The target is lysin.

Target sequence: MMIFDHMTVHASATPPSLDIGADWIRAEHLKRGWSDIGYHFVIKRDGMLEPGRPLSRTGAHVYGHNRKNLGVCLVGGVDEDGNPENNFTEAQFEALRVFISDQCGIYGIPLNNIKGHRDWSPDLNADGKISPNEYIKACPCFDVQEWLRGL

Starting binder, a 77-residue minibinder: GFRFNFNFKNLEDIEAFLREAREFFLKKYRKRGGEDLEAFEELFETFRRHMLEIFEEGDLDELRDAFMQFLEDYFAD

Modelled complex:
Amino acid sequence: MMIFDHMTVHASATPPSLDIGADWIRAEHLKRGWSDIGYHFVIKRDGMLEPGRPLSRTGAHVYGHNRKNLGVCLVGGVDEDGNPENNFTEAQFEALRVFISDQCGIYGIPLNNIKGHRDWSPDLNADGKISPNEYIKACPCFDVQEWLRGL
Amino acid sequence: GFRFNFNFKNLEDIEAFLREAREFFLKKYRKRGGEDLEAFEELFETFRRHMLEIFEEGDLDELRDAFMQFLEDYFAD
């Protein structure tokens, strides 16, 4: 049985007009040379929860912090021009709330250990020429802990 | 572009791969205007140790994923 002590929330960085799911993301990750979709779960724009990477495998969603870290991706997170934006649907936020409750019940994940991708990514800055891409600094385009407190 | 083969049978294989990877990442760093070799070497050594740790635990898919994730997150343009 896999043990998870963290959960990380991501956005797919796709505009609302590109309404995709786990199969689309898997194809993109395989194309980039990854072994499988990096996230364990995907929440589509209509709120549907889809499985991604098998729970038996370490995820590929937060460099340096993938072990014991359950990855969930909400489809969206940029506007039609590619700029970071909190544009997730009410259905997606409701699905995320239910998902977090279920997974914390299964694995005993403390609520303080539920983070957004941007809450992990240190700036690896060799004279400013090596740093996280701009999207990682924004992902998932809302403050996960703040959102959790407002539930 | 450059392609990496993640089919390592022993420590010598991955050490050779990581020497090649260093040259690949150094080239990308310099293309972005990087001039501080000491800062680059410190960053690469941290990455190298991380890759070796995963290799010692035996999951080559995890190693491949971590390598590609590092490349994508910090060196993709």

All structures and outcomes described here are predictions from computation, and none has been checked by experiment.

The first candidate, L43D/F47Y, scores below the starting design, which remains the parent. Both substitutions lie in the binder's second helix. L43 rests against the target's L124 and I130, while D43 keeps L124, leaves I130 and hydrogen-bonds to the backbone of N125. Y47 meets the target's Y63 more fully than F47 does. A charge beside hydrophobic side chains is a plausible cost, but the two effects cannot be separated.

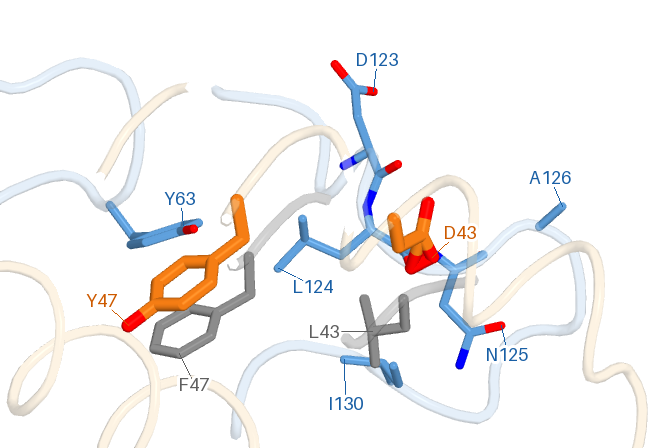
L43D/F47Y near the target's Y63, L124, N125 and I130, with old side chains in gray, new ones in orange and target residues in blue. Dashes in these pictures mark polar contacts in a single prediction; only those that persist from model to model count as bonds in the text.

E62D, in the third helix, scores far below the parent. The binder's E62 lies against the target's T58 and forms a salt bridge with R67. With aspartate, the binder cannot be placed reliably on the target. The charge is unchanged and the side chain is only one carbon shorter, which suggests that reach matters here.

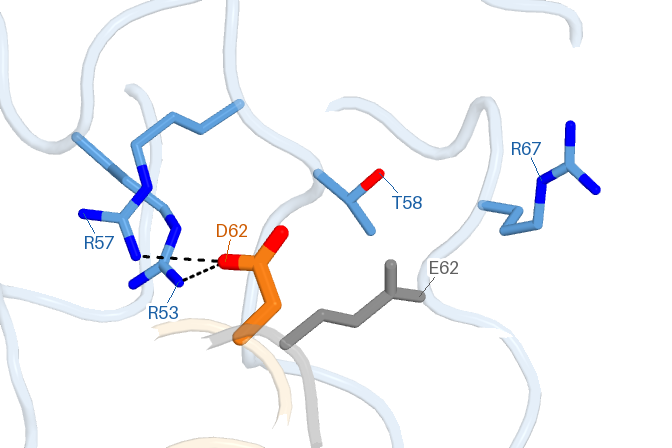
E62D with the target's R53, R57, T58 and R67.

The same shortening in the second helix, E57D, scores about level with the parent and is not kept. Both acids form a salt bridge with the target's R67. The binder's F40 gains contact with the target's I130, and its F47 and Y74 with Y63, to no clear benefit. Position 57 seems more forgiving than position 62, although they share a partner.

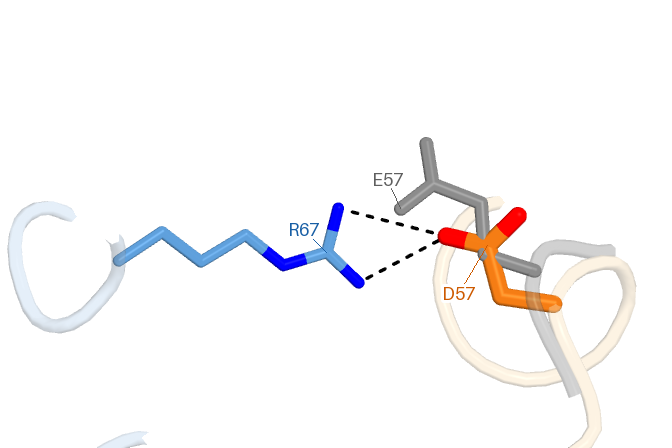
E57D with the target's R67.

F75K scores below the parent. F75, in the binder's C-terminal loop, leans on the target's I130, whereas lysine finds no lasting partner. The binder's Y74 also comes away from the target's L124, and the binder's R32 loses its hydrogen bond to the backbone of K129. Less hydrophobic cover for this target loop may explain the drop.

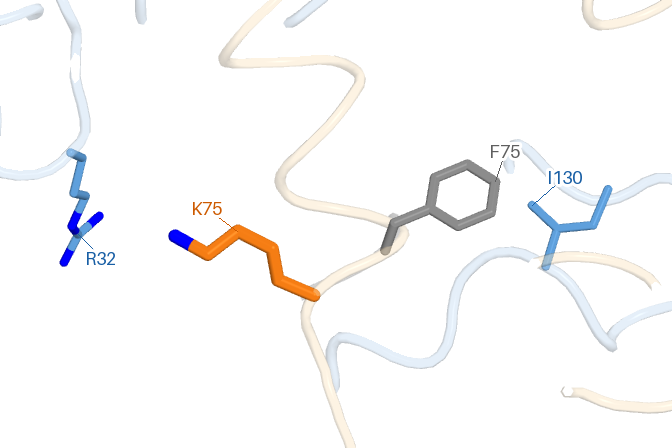
F75K with the target's R32 and I130.

With E62R, the score falls below the parent's. The salt bridge to the target's R67 gives way to two positive charges close together, and the T58 contact goes, as do several of the binder's links to the target's D127, K129 and I130. Repulsion may contribute, but aspartate fares worse still, so the loss of glutamate's particular fit is the more general explanation.

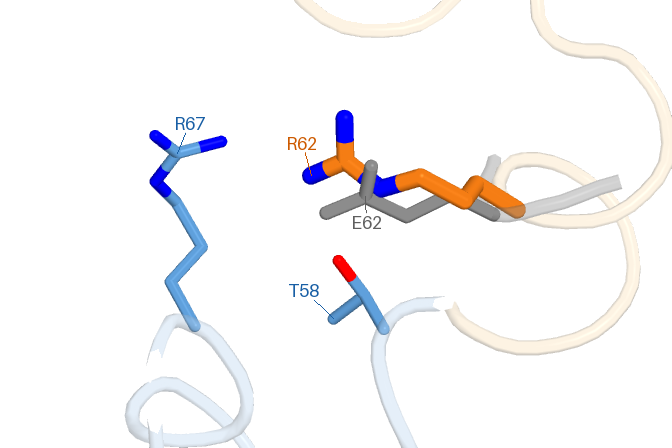
E62R with the target's T58 and R67.

D65S, in the third helix, comes in below the parent. The binder's D65 hydrogen-bonds to both the backbone and side chain of the target's S35, forms salt bridges with R53 and R57, and touches A60. The serine variant yields no dependable binding pose. A short, neutral hydroxyl probably cannot replace a carboxylate that ties this network together.

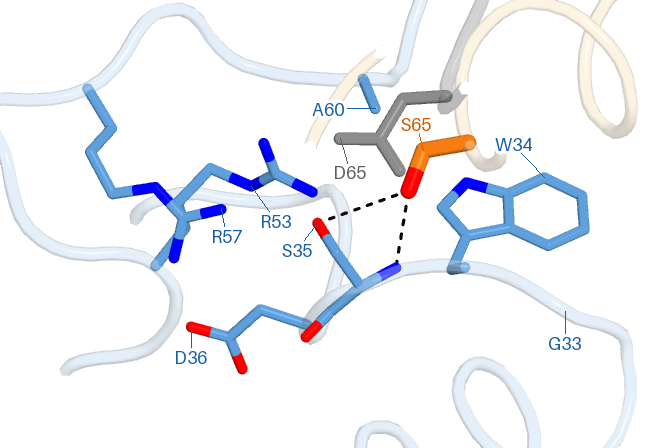
D65S with the target's S35, R53, R57 and A60.

E57Q scores neither clearly above nor below the parent, which stays in place. The binder's glutamine offers the target's R67 a hydrogen bond in place of a salt bridge. Together with E57D, this suggests that neither the full length nor the charge of E57 is needed.

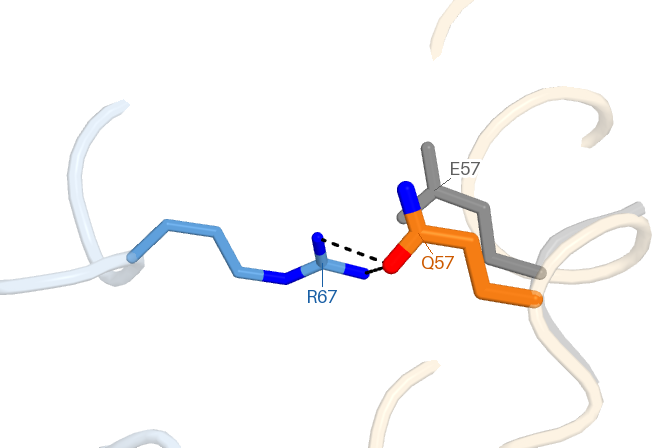
E57Q with the target's R67.

M68A scores above the parent and replaces it. In the third helix, M68 lies against the target's W34; alanine keeps that contact and adds G33. The binder's F47 and Y74 also gain contact with the target's Y63. Glycine has no side chain, so a methyl group can approach it closely, and removing methionine's bulk may let the helix settle better.

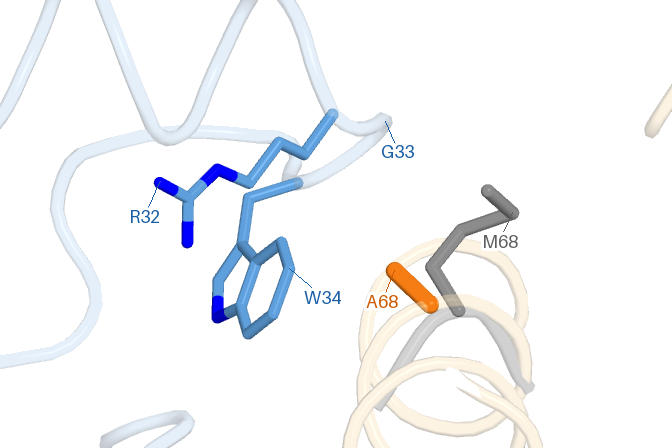
M68A with the target's R32, G33 and W34.

Made on this new parent, D61A scores below it. The binder's D61, in the third helix, touches the target's S35 and forms a salt bridge with R57, while alanine only grazes them. The binder's R64 also parts from S35, and its F75 from I130. The arginine-rich target surface appears to favor an acid at this position too.

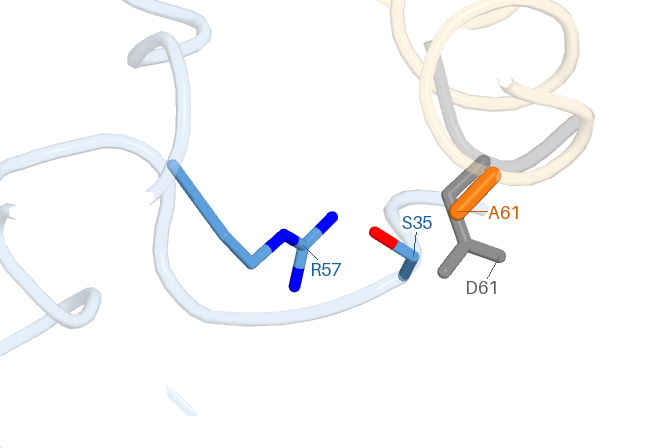
D61A with the target's S35 and R57.

E72H lifts the score above the parent's and is carried forward with M68A. In the parent, E72 of the third helix contacts only the target's W34. Histidine retains this, lies against and hydrogen-bonds to the target's R32, and makes a backbone hydrogen bond to N133. The binder's A39 gains the target's I130, although its Y29 and R32 lose links to D127 and K129. A flat ring that can also hydrogen-bond plausibly suits a site flanked by arginine and tryptophan.

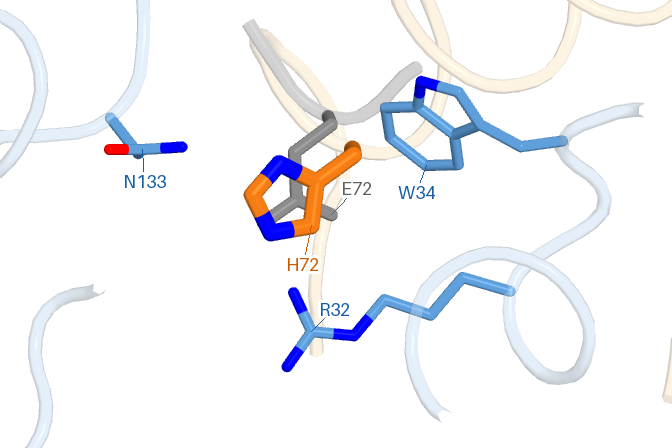
E72H with the target's R32, W34 and N133.

F70Y scores below the M68A/E72H parent. Either ring at this third-helix position sits against the target's Y63, and the added hydroxyl finds no hydrogen bond on the target. Elsewhere the binder's A39 loses I130. The hydroxyl may be awkward to accommodate, but the contacts say little about why.

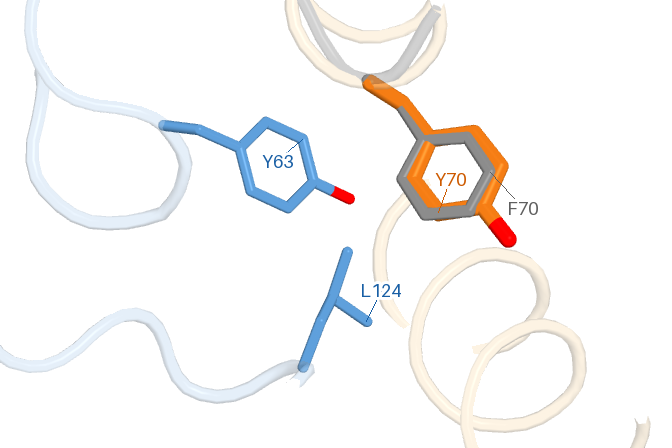
F70Y with the target's Y63 and L124.

The pair F2S/Q69F scores far below the parent. F2, in the binder's N-terminal loop, covers the target's R32 and G33, and serine holds neither. In the third helix, Q69 fits against the target's W34, A60 and Y63 and hydrogen-bonds to N66. Phenylalanine extends the contact to H61 and V62 but cannot make that bond. The binder's H72 loses its bond to N133 and shifts its R32 bond to the backbone. Either substitution could be responsible.

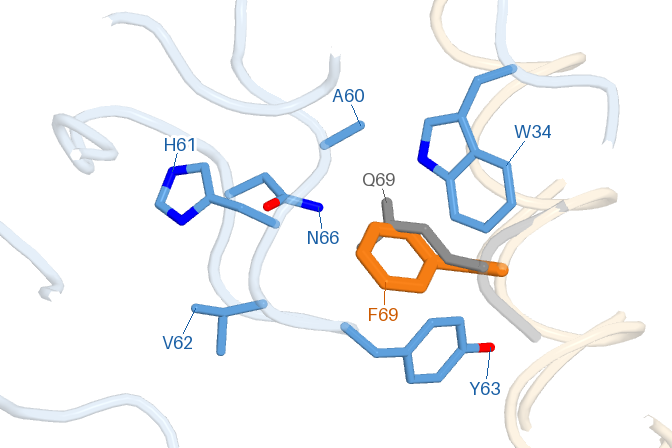
Q69F with the target's W34, A60, H61, V62, Y63 and N66.

E42H/Q69Y also lands far below the parent. In the second helix, histidine removes a negative charge near the target's D127 and makes no stable contact itself. The binder's Y69 touches the same residues as F69 and hydrogen-bonds to the target's H117 and the backbone of H61. Again, the N66 bond and the link from the binder's H72 to N133 disappear. These shared losses hint that a large ring disturbs the site despite its added contacts, though neither candidate isolates position 69.

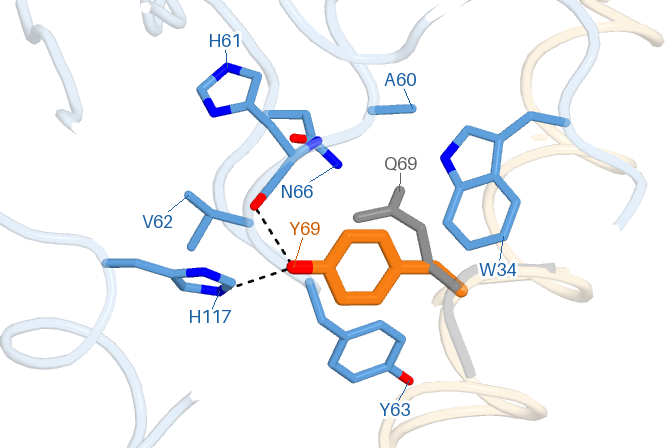
Q69Y with the target's W34, A60, H61, Y63, N66 and H117.

For D61T/Q69K, the score is far below the parent's. No trustworthy pose emerges, so the new contacts are unknown. Threonine lacks the charge that pairs the binder's D61 with the target's R57, and lysine replaces the neutral amide that bonds to N66. D61A already suggests a cost at 61, so position 69 cannot take all the blame.

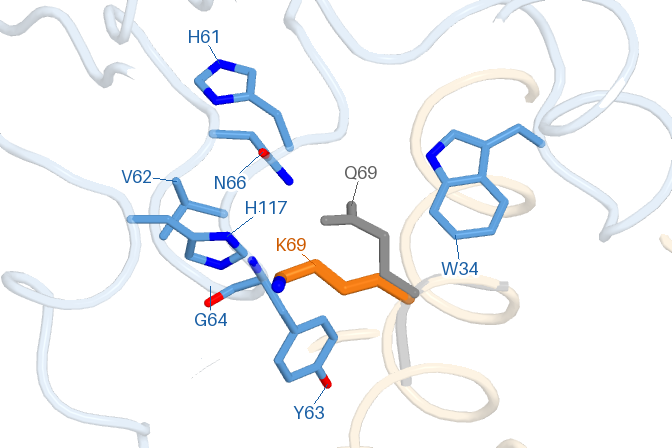
Q69K, with the variant laid onto the parent's pose, near the target's W34, H61, Y63, N66 and H117.

L43F scores below the parent. The binder's L43 now touches only the target's I130, and phenylalanine reaches L124 as well. The binder's Y29 regains D127 and K129, while its A39 loses I130. The contacts do not explain the drop, though this result and the earlier L43D/F47Y are both consistent with a site suited to leucine's size and nonpolar character.

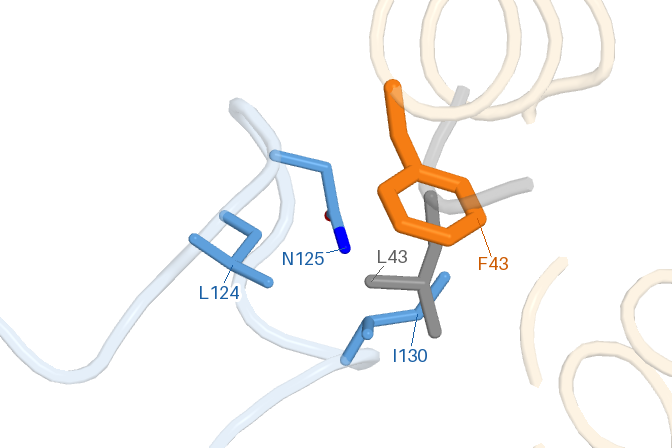
L43F with the target's L124, N125 and I130.

F2L/E62K ends up below the parent. The binder's L2 does not keep phenylalanine's hold on the target's R32 and G33, and K62 gives up the R67 salt bridge without a replacement. The binder's H72 loses the target's R32 and its D73 loses I136, despite new polar contacts from H50, D65 and Q69. Earlier results make position 62 a likely contributor, while the share of F2L is unknown.

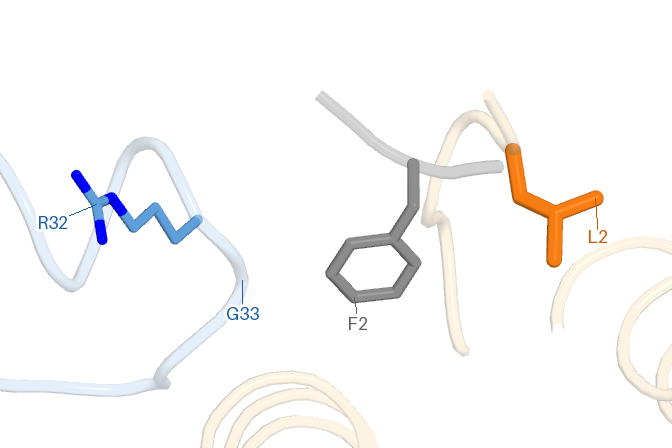
F2L with the target's R32 and G33.

E62I scores far below the parent. Isoleucine cannot pair with the target's R67 and finds no other consistent contact. The binder's D61 loses its salt bridge to the target's R57 as D65 gains one, and the binder's R64 leaves S35. Shorter acidic, basic and hydrophobic replacements have all lost ground, suggesting that position 62 needs both the length and the charge of glutamate.

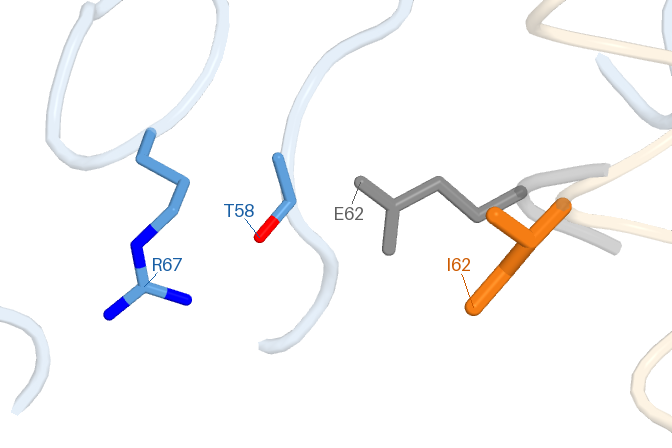
E62I with the target's T58 and R67.

E42R/E57T scores above the parent and is kept. In the second helix, R42 removes the like-charge pairing with the target's D127, though it only brushes that residue. T57 gives up the salt bridge to the target's R67 and is scarcely in contact with it. Since other changes at 57 make little difference, relief of repulsion at 42 is a reasonable guess. Neither substitution is tested alone, however, and E42H also removes that charge in a candidate that fares poorly alongside Q69Y.

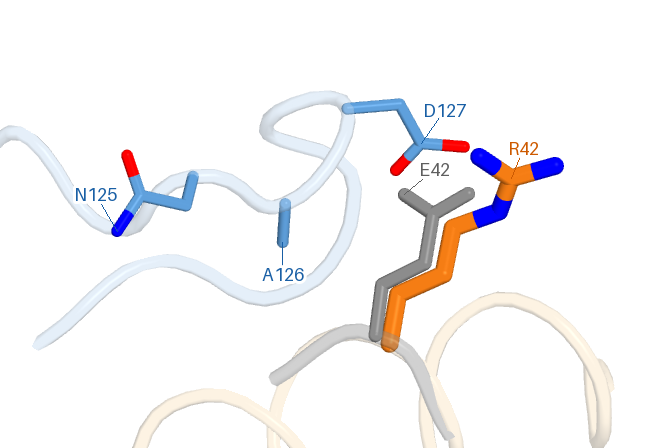
E42R with the target's N125, A126 and D127.

The best design overall is E42R/E57T/M68A/E72H, which scores far above the start and has a confidently predicted interface.

Final sequence: GFRFNFNFKNLEDIEAFLREAREFFLKKYRKRGGEDLEAFERLFETFRRHMLEIFETGDLDELRDAFAQFLHDYFAD

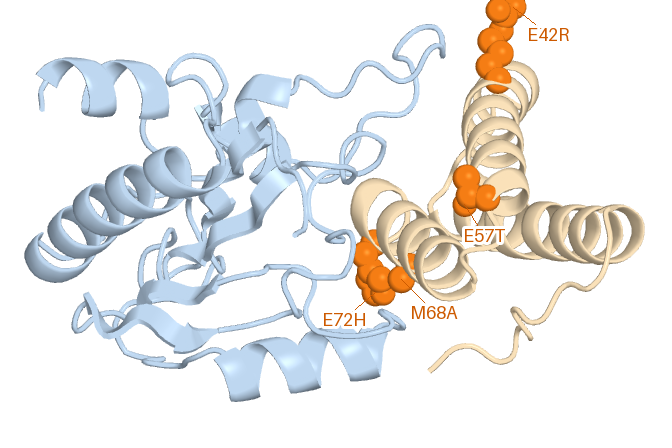
The final complex, with the target in pale blue, the binder in pale orange and the side chains of E42R/E57T/M68A/E72H as orange spheres.

The predictions favor a binder whose third helix carries most of the interface, with acids facing the target's arginines: D61 toward R57, E62 toward R67, and D65 toward R53 and S35. Further along, they favor a small alanine at 68 against the target's G33 and W34, a histidine at 72 against R32 and W34, and phenylalanine at 70 on Y63. Glutamine at 69, bonded to the target's N66, also looks worth keeping, although its replacements are only tested in pairs. The binder's D73 and Y74, never varied, meet the target's N133 and I136, and L124 and P132, respectively.

Around the target's I130, the predictions favor nonpolar contact from the binder's Y29, A39 and L43. They also prefer phenylalanine to lysine at 75, even though F75 has no steady target contact in the final model. Position 57 is tolerant, and position 42 may be better without an acid near the target's D127.

The changes to avoid, on these predictions, are removing the acids at 61 and 65, altering E62 even to aspartate, enlarging L43, adding a hydroxyl at 70 and, less certainly, putting an aromatic or basic side chain at 69. Extra contacts alone are a poor guide, since several candidates gain them and still score below their parent.